The starting design is a 94-residue helical minibinder, modelled against a glycosyl transferase family 28 C-terminal domain-containing protein. Every structure and outcome here is a computational prediction, and none comes from an experiment.

Target sequence: MIFVTVGTVQFNDLVKKIDEIAKSSKEEFLIQIGEGKYIPKHCKWFRFKVPLTEYFKKSKLVITHGGAGTLFECLNLGVRIIAVPNLGAKASHQLDLVYELDKAGYIIMSDLENLEKAIYDKKNLKEYVKVKCTIDKVIENFLNISSS

Starting binder: MSEEEKFENLLIKEAKELGVNVNIFLGQYKQSEVYKEIKELAKEIKKKLDEMDEDYAKIVKEAIAEGFKKGKPPKEVLEDAKELIEFLEELEKQ

A model of the two together, with the target as the first chain:
Amino acid sequence: MIFVTVGTVQFNDLVKKIDEIAKSSKEEFLIQIGEGKYIPKHCKWFRFKVPLTEYFKKSKLVITHGGAGTLFECLNLGVRIIAVPNLGAKASHQLDLVYELDKAGYIIMSDLENLEKAIYDKKNLKEYVKVKCTIDKVIENFLNISSS
Amino acid sequence: MSEEEKFENLLIKEAKELGVNVNIFLGQYKQSEVYKEIKELAKEIKKKLDEMDEDYAKIVKEAIAEGFKKGKPPKEVLEDAKELIEFLEELEKQ
């Protein structure tokens, strides 16, 4: 199964593109369309569910708008990710995060034009390992606690 | 600068000292509910430490440092510190 999520906002262009791809694909697609008005004709869909964890676990590929929560949940589960940034959304930090994750080899960043190619790409991605933060040091500095 | 910004700047500093990508590191931690809870606890404790007697504040700071040295989970260390602050505040009223 390929799971697609646009989060809670609208991203009709992504949903339309996935619907076109699904029409001639043997892959099963499920799309979270959020607030979008376009209704897929060739794949299953829903608007809102919490949590999405079981959909990520069932999927061989997750296609997302690039929300940080979705990205790291999928990375921690080891699910293959394509991120298609929504340029009409809150872009600055999400686009930077998607770019850096792609550059590091953890995910695939794509636009709509290259999305079908990205879906069938066999490229090996790096396994994401969460960097342990010594949050202790951050807390001590914030509270002005001297450590020697 | 707000206390939230001060905390985030220290997290950025930690990323640089670890030699990891700042954007990935911040993204990883800022979306975490545990991180959000730790941040709010630290902000609350800082406010109380600034308001209390200097000798009591030193006792609390030493307890926090000791908890981290023992390898206690950071949320537990801060929750214990909050309880210690409440105890010392009650003593100060007596």

The binder's first, third, fourth and fifth helices gather around a target helix bearing Ile135, Val138, Ile139 and Phe142. Its second helix reaches the target's Phe72 and Glu100 and the loop around Cys133. Each mutant below carries edits to the parent sequence, meaning the best binder so far.

## Glu3→Gly and Leu11→Met

The binder's Glu3 grazes target Phe142, and its Leu11 brushes target Cys133, Ile135 and Val138. Is Glu3→Gly with Leu11→Met enhancing, neutral or detrimental for affinity?

Neutral, by prediction, so neither edit is kept. Met11 settles against all three of those neighbours, but the closer contact brings the pair no evident benefit.

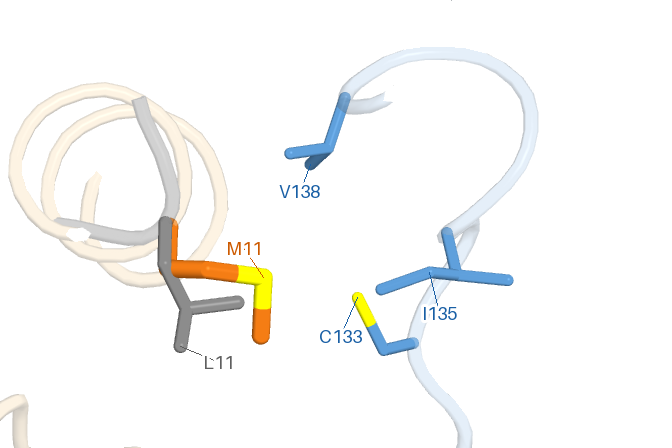
Leu11→Met beside target Cys133, Ile135 and Val138, with the old side chain gray, the new one orange and target residues blue. Each close-up shows one of several predicted models, with close polar atoms joined by dashes; the discussion ignores those that don't recur across predictions.

## Tyr29→Phe and Ser32→Glu

The binder's Tyr29 rests on target Cys133 and hydrogen-bonds to the backbone there and at Val131, while its Ser32 has no steady partner. Would binding suffer with Tyr29→Phe and Ser32→Glu?

No, predicted binding improves, and both edits carry forward. Phe29 gives up the hydrogen bonds and lies against target Cys133 and Ile135, while Glu32 just reaches target Lys130. Nonpolar packing or charge attraction could be responsible.

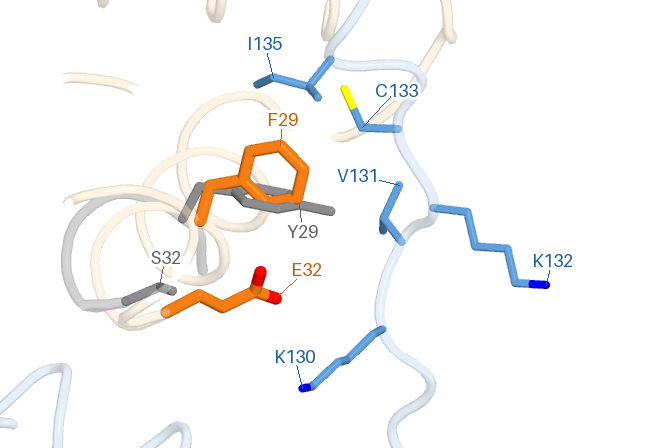
Tyr29→Phe and Ser32→Glu near target Lys130, Cys133 and Ile135.

## Leu11→Gln and Glu14→Ala

On the binder's first helix, Leu11 and Glu14 now both touch target Val138. Would a mutant with Leu11→Gln and Glu14→Ala be preferred over the parent sequence?

No, the parent is predicted to bind far better, and it stays. The mutant has no reliable placement on the target. A polar side chain at 11 and a short one at 14 may cover that valine poorly.

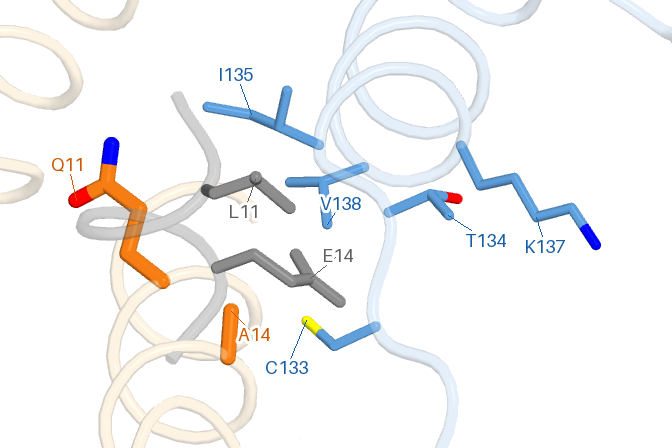
Leu11→Gln and Glu14→Ala near target Cys133, Thr134 and Val138.

## Asn23→Leu and Met52→Leu

Asn23, on the binder's second helix, touches target Glu100, while its loop residue Met52 makes no lasting contact. Will the target be held less tightly after Asn23→Leu and Met52→Leu?

No, more tightly in the model, and both edits are kept. Leu23 spans target Asp96 and Glu100, and the binder's Ile24 regains contact with target Phe72. Better seating of this helix is plausible, though Leu52 could also contribute.

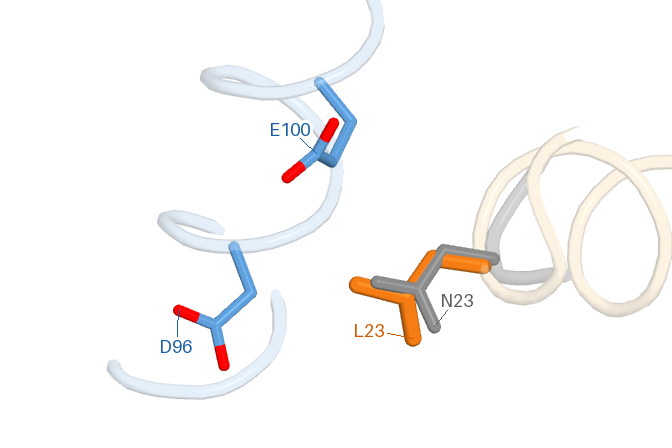
Asn23→Leu beside target Asp96 and Glu100.

## Leu11→Ile, Glu14→Gln and Leu78→Asp

The binder's Leu11 and Glu14 meet target Val138, and Leu78 on its fifth helix meets target Ile139. Would the mutant carrying Leu11→Ile, Glu14→Gln and Leu78→Asp bind the target better or worse than the parent sequence?

Far worse, as computed, with no dependable pose, so the edits are dropped. Burying a charged aspartate against isoleucine is probably costly, but the other edits may share the blame.

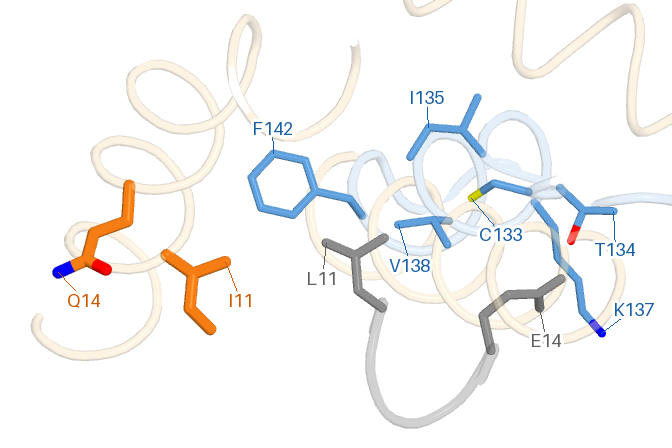
Leu11→Ile and Glu14→Gln near target Ile135, Val138 and Phe142.

## Phe29→Gln and Lys48→Arg

The binder's Phe29 lies against target Cys133 and Ile135, while Lys48 on its third helix has no steady contact. Is binding stronger or weaker with Phe29→Gln and Lys48→Arg?

Much weaker, the prediction says, and the parent stands. Losing the aromatic ring might matter, but there is no trustworthy complex to show why.

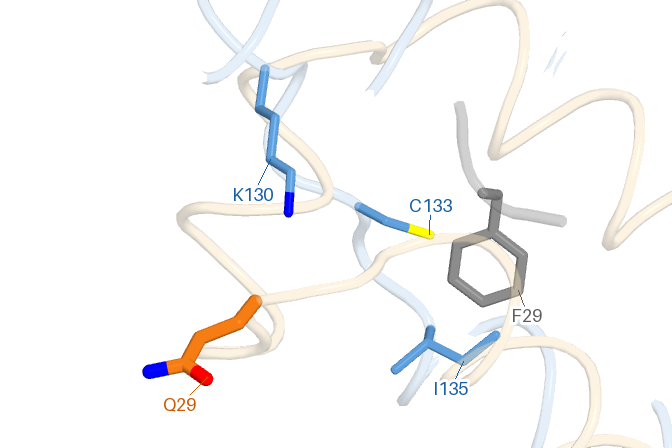
Phe29→Gln near target Lys130, Cys133 and Ile135.

## Gly27→Ala and Lys39→Met

Gly27, on the binder's second helix, skims target Phe72, and its Lys39 lacks a regular partner. Do Gly27→Ala and Lys39→Met enhance affinity, reduce it or leave it alone?

Predicted affinity is about the same, so neither is adopted. Ala27's methyl group meets target Phe72 and Leu97, while the binder's Leu23 shifts from target Glu100 to Leu97, perhaps an even trade.

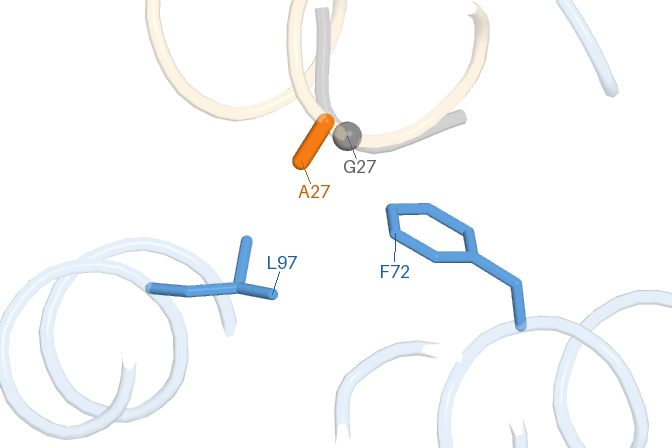
Gly27→Ala beside target Phe72 and Leu97.

## Gly27→Ala and Phe29→Gln

The binder's Gly27 still skims target Phe72, and its Phe29 covers target Cys133 and Ile135. If Gly27→Ala and Phe29→Gln are combined, does binding suffer?

Yes, predicted binding suffers badly, no convincing pose emerges, and the pair is discarded. Since Ala27 was tolerated earlier, suspicion falls on Gln29 in this background.

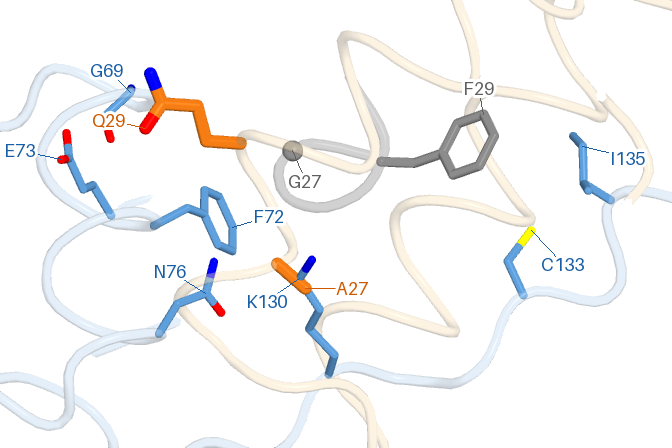
Gly27→Ala and Phe29→Gln near target Phe72, Cys133 and Ile135.

## Glu3→Asp and Glu14→Asp

The binder's Glu3 lightly touches target Phe142, and its Glu14 leans on target Val138. Would Glu3→Asp with Glu14→Asp be preferred for engaging the target?

No, the parent is expected to bind far better and is retained. The mutant cannot be placed with confidence. Both edits preserve charge, which points to aspartate's shorter reach or its poorer fit in helices.

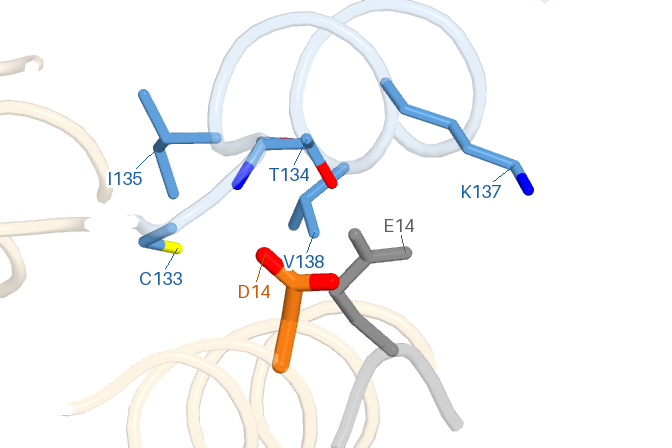
Glu14→Asp near target Thr134, Lys137 and Val138.

## Glu32→Lys and Phe68→His

The binder's loop residue Glu32 now forms a salt bridge with target Lys130, and Phe68 on its fourth helix covers target Asp136, Ile139 and Glu140. Will binding be less tight after Glu32→Lys and Phe68→His?

Yes, less tight by prediction, so neither edit stays. His68 keeps those neighbours and adds a hydrogen bond to target Glu140, but Lys32 puts a positive charge near target Lys130. Repulsion is a likely cause, and the binder's second helix also loses contacts.

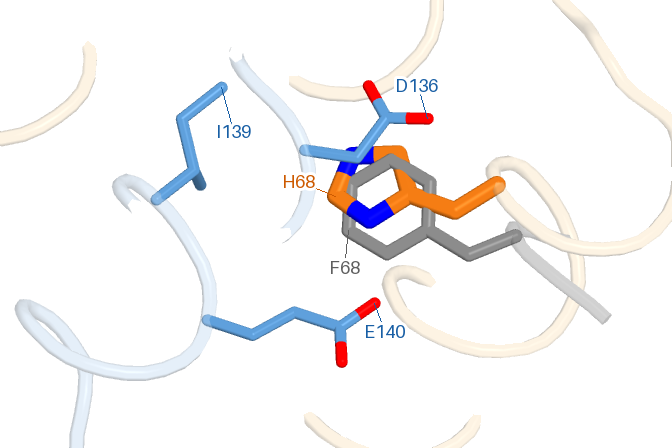
Phe68→His beside target Asp136, Ile139 and Glu140.

## Leu18→Trp, Ile38→Leu and Ala42→Met

The binder's Leu18 brushes target Val131 and Lys132. On its third helix, Ile38 meets target Ile135 and Ile139, and Ala42 meets target Phe142. Would a mutant with Leu18→Trp, Ile38→Leu and Ala42→Met bind better or worse?

Far worse in the model, and it is set aside without a credible pose. Tryptophan and methionine may crowd the interface, though no edit is tested alone.

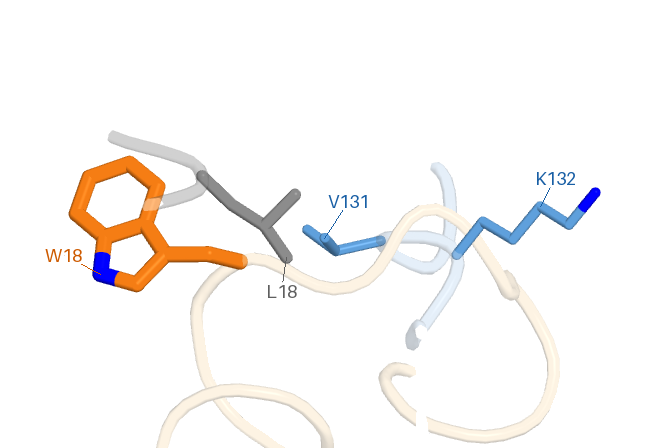
Leu18→Trp near target Val131 and Lys132.

## Glu14→Gln and Ala65→Ile

The binder's Glu14 touches target Val138, while Ala65 on its fourth helix just reaches target Glu140 and Ile145. Which word fits binding after Glu14→Gln and Ala65→Ile: stronger or weaker?

Weaker, by a large predicted margin, so the parent remains. The pose is uncertain, and either the altered side chain at 14 or the added bulk at 65 could be at fault.

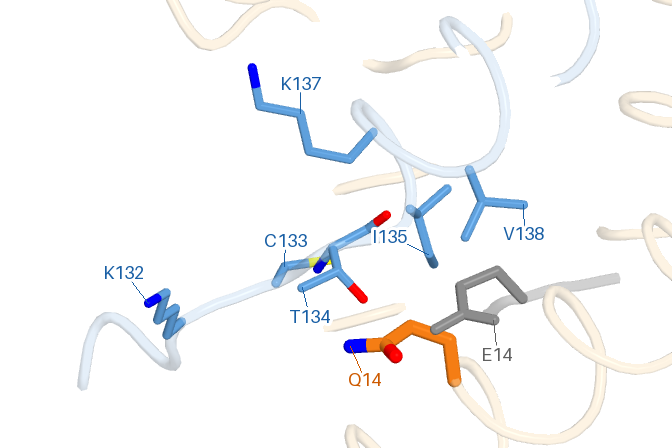
Glu14→Gln near target Thr134, Lys137 and Val138.

## Gly27→Ala, Phe29→Gln and Lys43→Ile

The binder's Gly27 grazes target Phe72, its Phe29 meets target Cys133 and Ile135, and Lys43 on its third helix rests on target Phe142. Are Gly27→Ala, Phe29→Gln and Lys43→Ile together enhancing, neutral or detrimental?

Enhancing, as computed, and all three carry forward. Ala27 meets target Phe72 and Leu97, Gln29 keeps only target Cys133, and Ile43 stays on target Phe142.

Only Ile43 separates this mutant from the Ala27 and Gln29 pair that fared so poorly, so it makes the difference here. A nonpolar side chain may suit the target's ring better than lysine does, though the contacts do not explain so large a reversal.

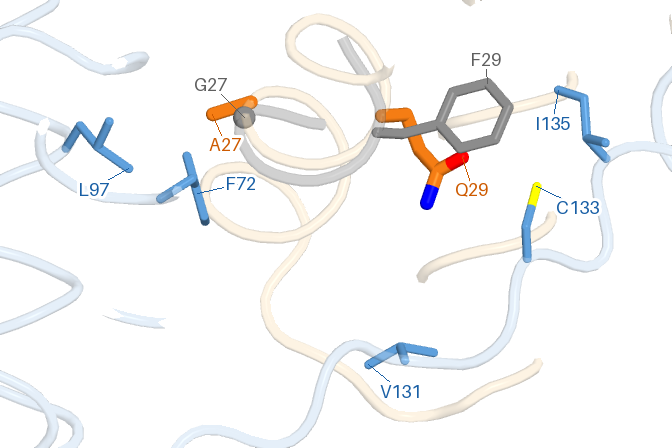
Gly27→Ala and Phe29→Gln near target Phe72, Leu97 and Cys133.

## Met1→Pro and Asp50→Lys

Neither Met1, at the binder's tip, nor Asp50, on its third helix, steadily touches the target. Would binding suffer with Met1→Pro and Asp50→Lys?

No, it is predicted to hold steady, and the parent is unchanged. The new residues also stay off the interface, which probably explains why.

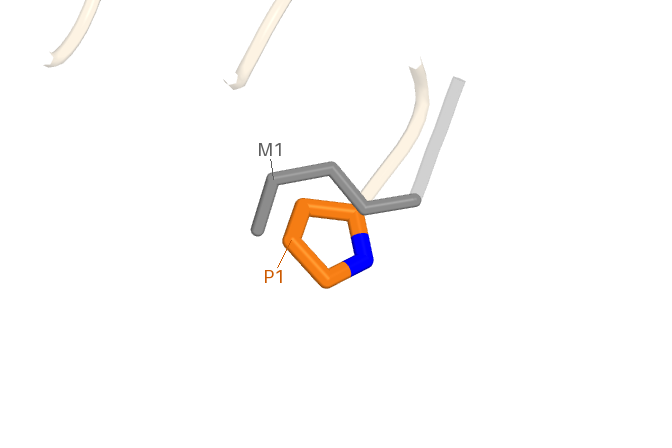
Met1→Pro, with no target residue close enough to draw.

## Ile43→Val and Phe68→Leu

The binder's Ile43 sits on target Phe142, and its Phe68 on target Asp136, Ile139 and Glu140. Would Ile43→Val with Phe68→Leu be preferred over the parent sequence?

No, neither design is predicted to bind better, so the parent stays. Val43 keeps its partner, while Leu68 lets go of target Ile139 only. Smaller nonpolar side chains seem adequate at both positions.

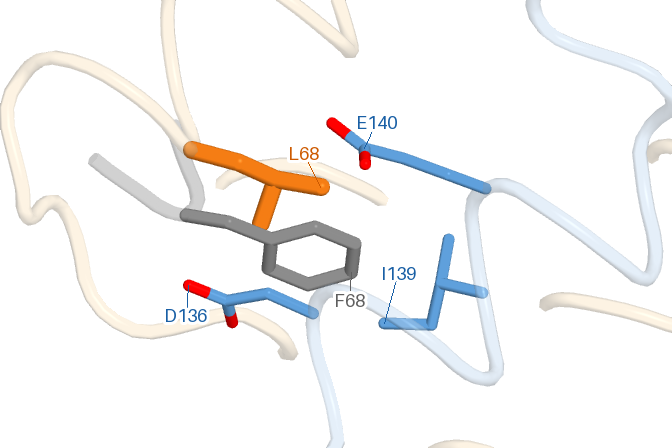
Phe68→Leu beside target Asp136, Ile139 and Glu140.

## Val34→Asn, Asp50→Lys and Asp80→Glu

The binder's Val34 lies in a loop, and its Asp50 and Asp80 in helices, all without lasting target contact. Will the target be bound less tightly after Val34→Asn, Asp50→Lys and Asp80→Glu?

No, more tightly according to the prediction, and all three are kept. None of the new residues steadily touches the target, so the contacts leave this gain unexplained.

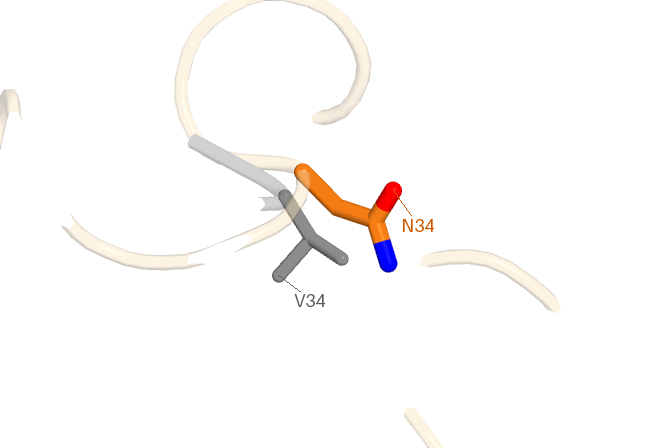
Val34→Asn, with no target residue near enough to show.

## What this target wants

That last mutant is the best overall, predicted to bind far better than the start and with a confidently modelled interface. It carries Asn23→Leu, Gly27→Ala, Tyr29→Gln (by way of Phe), Ser32→Glu, Val34→Asn, Lys43→Ile, Asp50→Lys, Met52→Leu and Asp80→Glu.

Final binder: MSEEEKFENLLIKEAKELGVNVLIFLAQQKQEENYKEIKELAIEIKKKLKELDEDYAKIVKEAIAEGFKKGKPPKEVLEEAKELIEFLEELEKQ

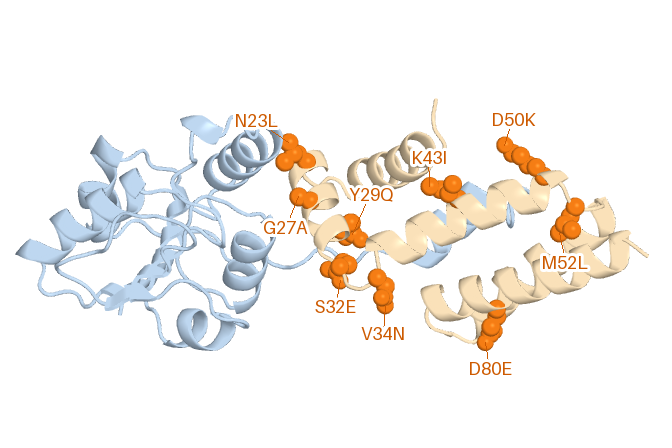
The final complex, with the target pale blue, the binder pale orange and side chains that differ from the start as orange spheres.

The predictions favor nonpolar cover for the target helix from Ile135 to Leu143, supplied by the binder's Phe7, Leu10, Leu11, Ile38, Ala42, Ile43, Ile45, Phe68 and Leu78. Position 43 has the clearest evidence, with isoleucine preferred to lysine and valine tolerated.

On the binder's second helix, the favored design sets Leu23, Ile24 and a small Ala27 against the target's patch of Phe72, Leu97 and Glu100. Polar contacts flank them: binder Asn21 hydrogen-bonds to target Glu100, binder Gln28 to target Tyr128 and the Val131 backbone, and binder Glu32 pairs with target Lys130. Binder position 29 accepts phenylalanine, while glutamine fares well only once Lys43 is replaced.

The predictions argue against a positive charge at binder position 32, polar or charged replacements for Leu11 and Leu78, and extra bulk at 18, 42 or 65, although each warning comes from combined edits. They also favor keeping the binder's Glu14. It has no steady target contact in the final complex and is never edited alone, yet every mutant that replaces it is predicted to bind far worse.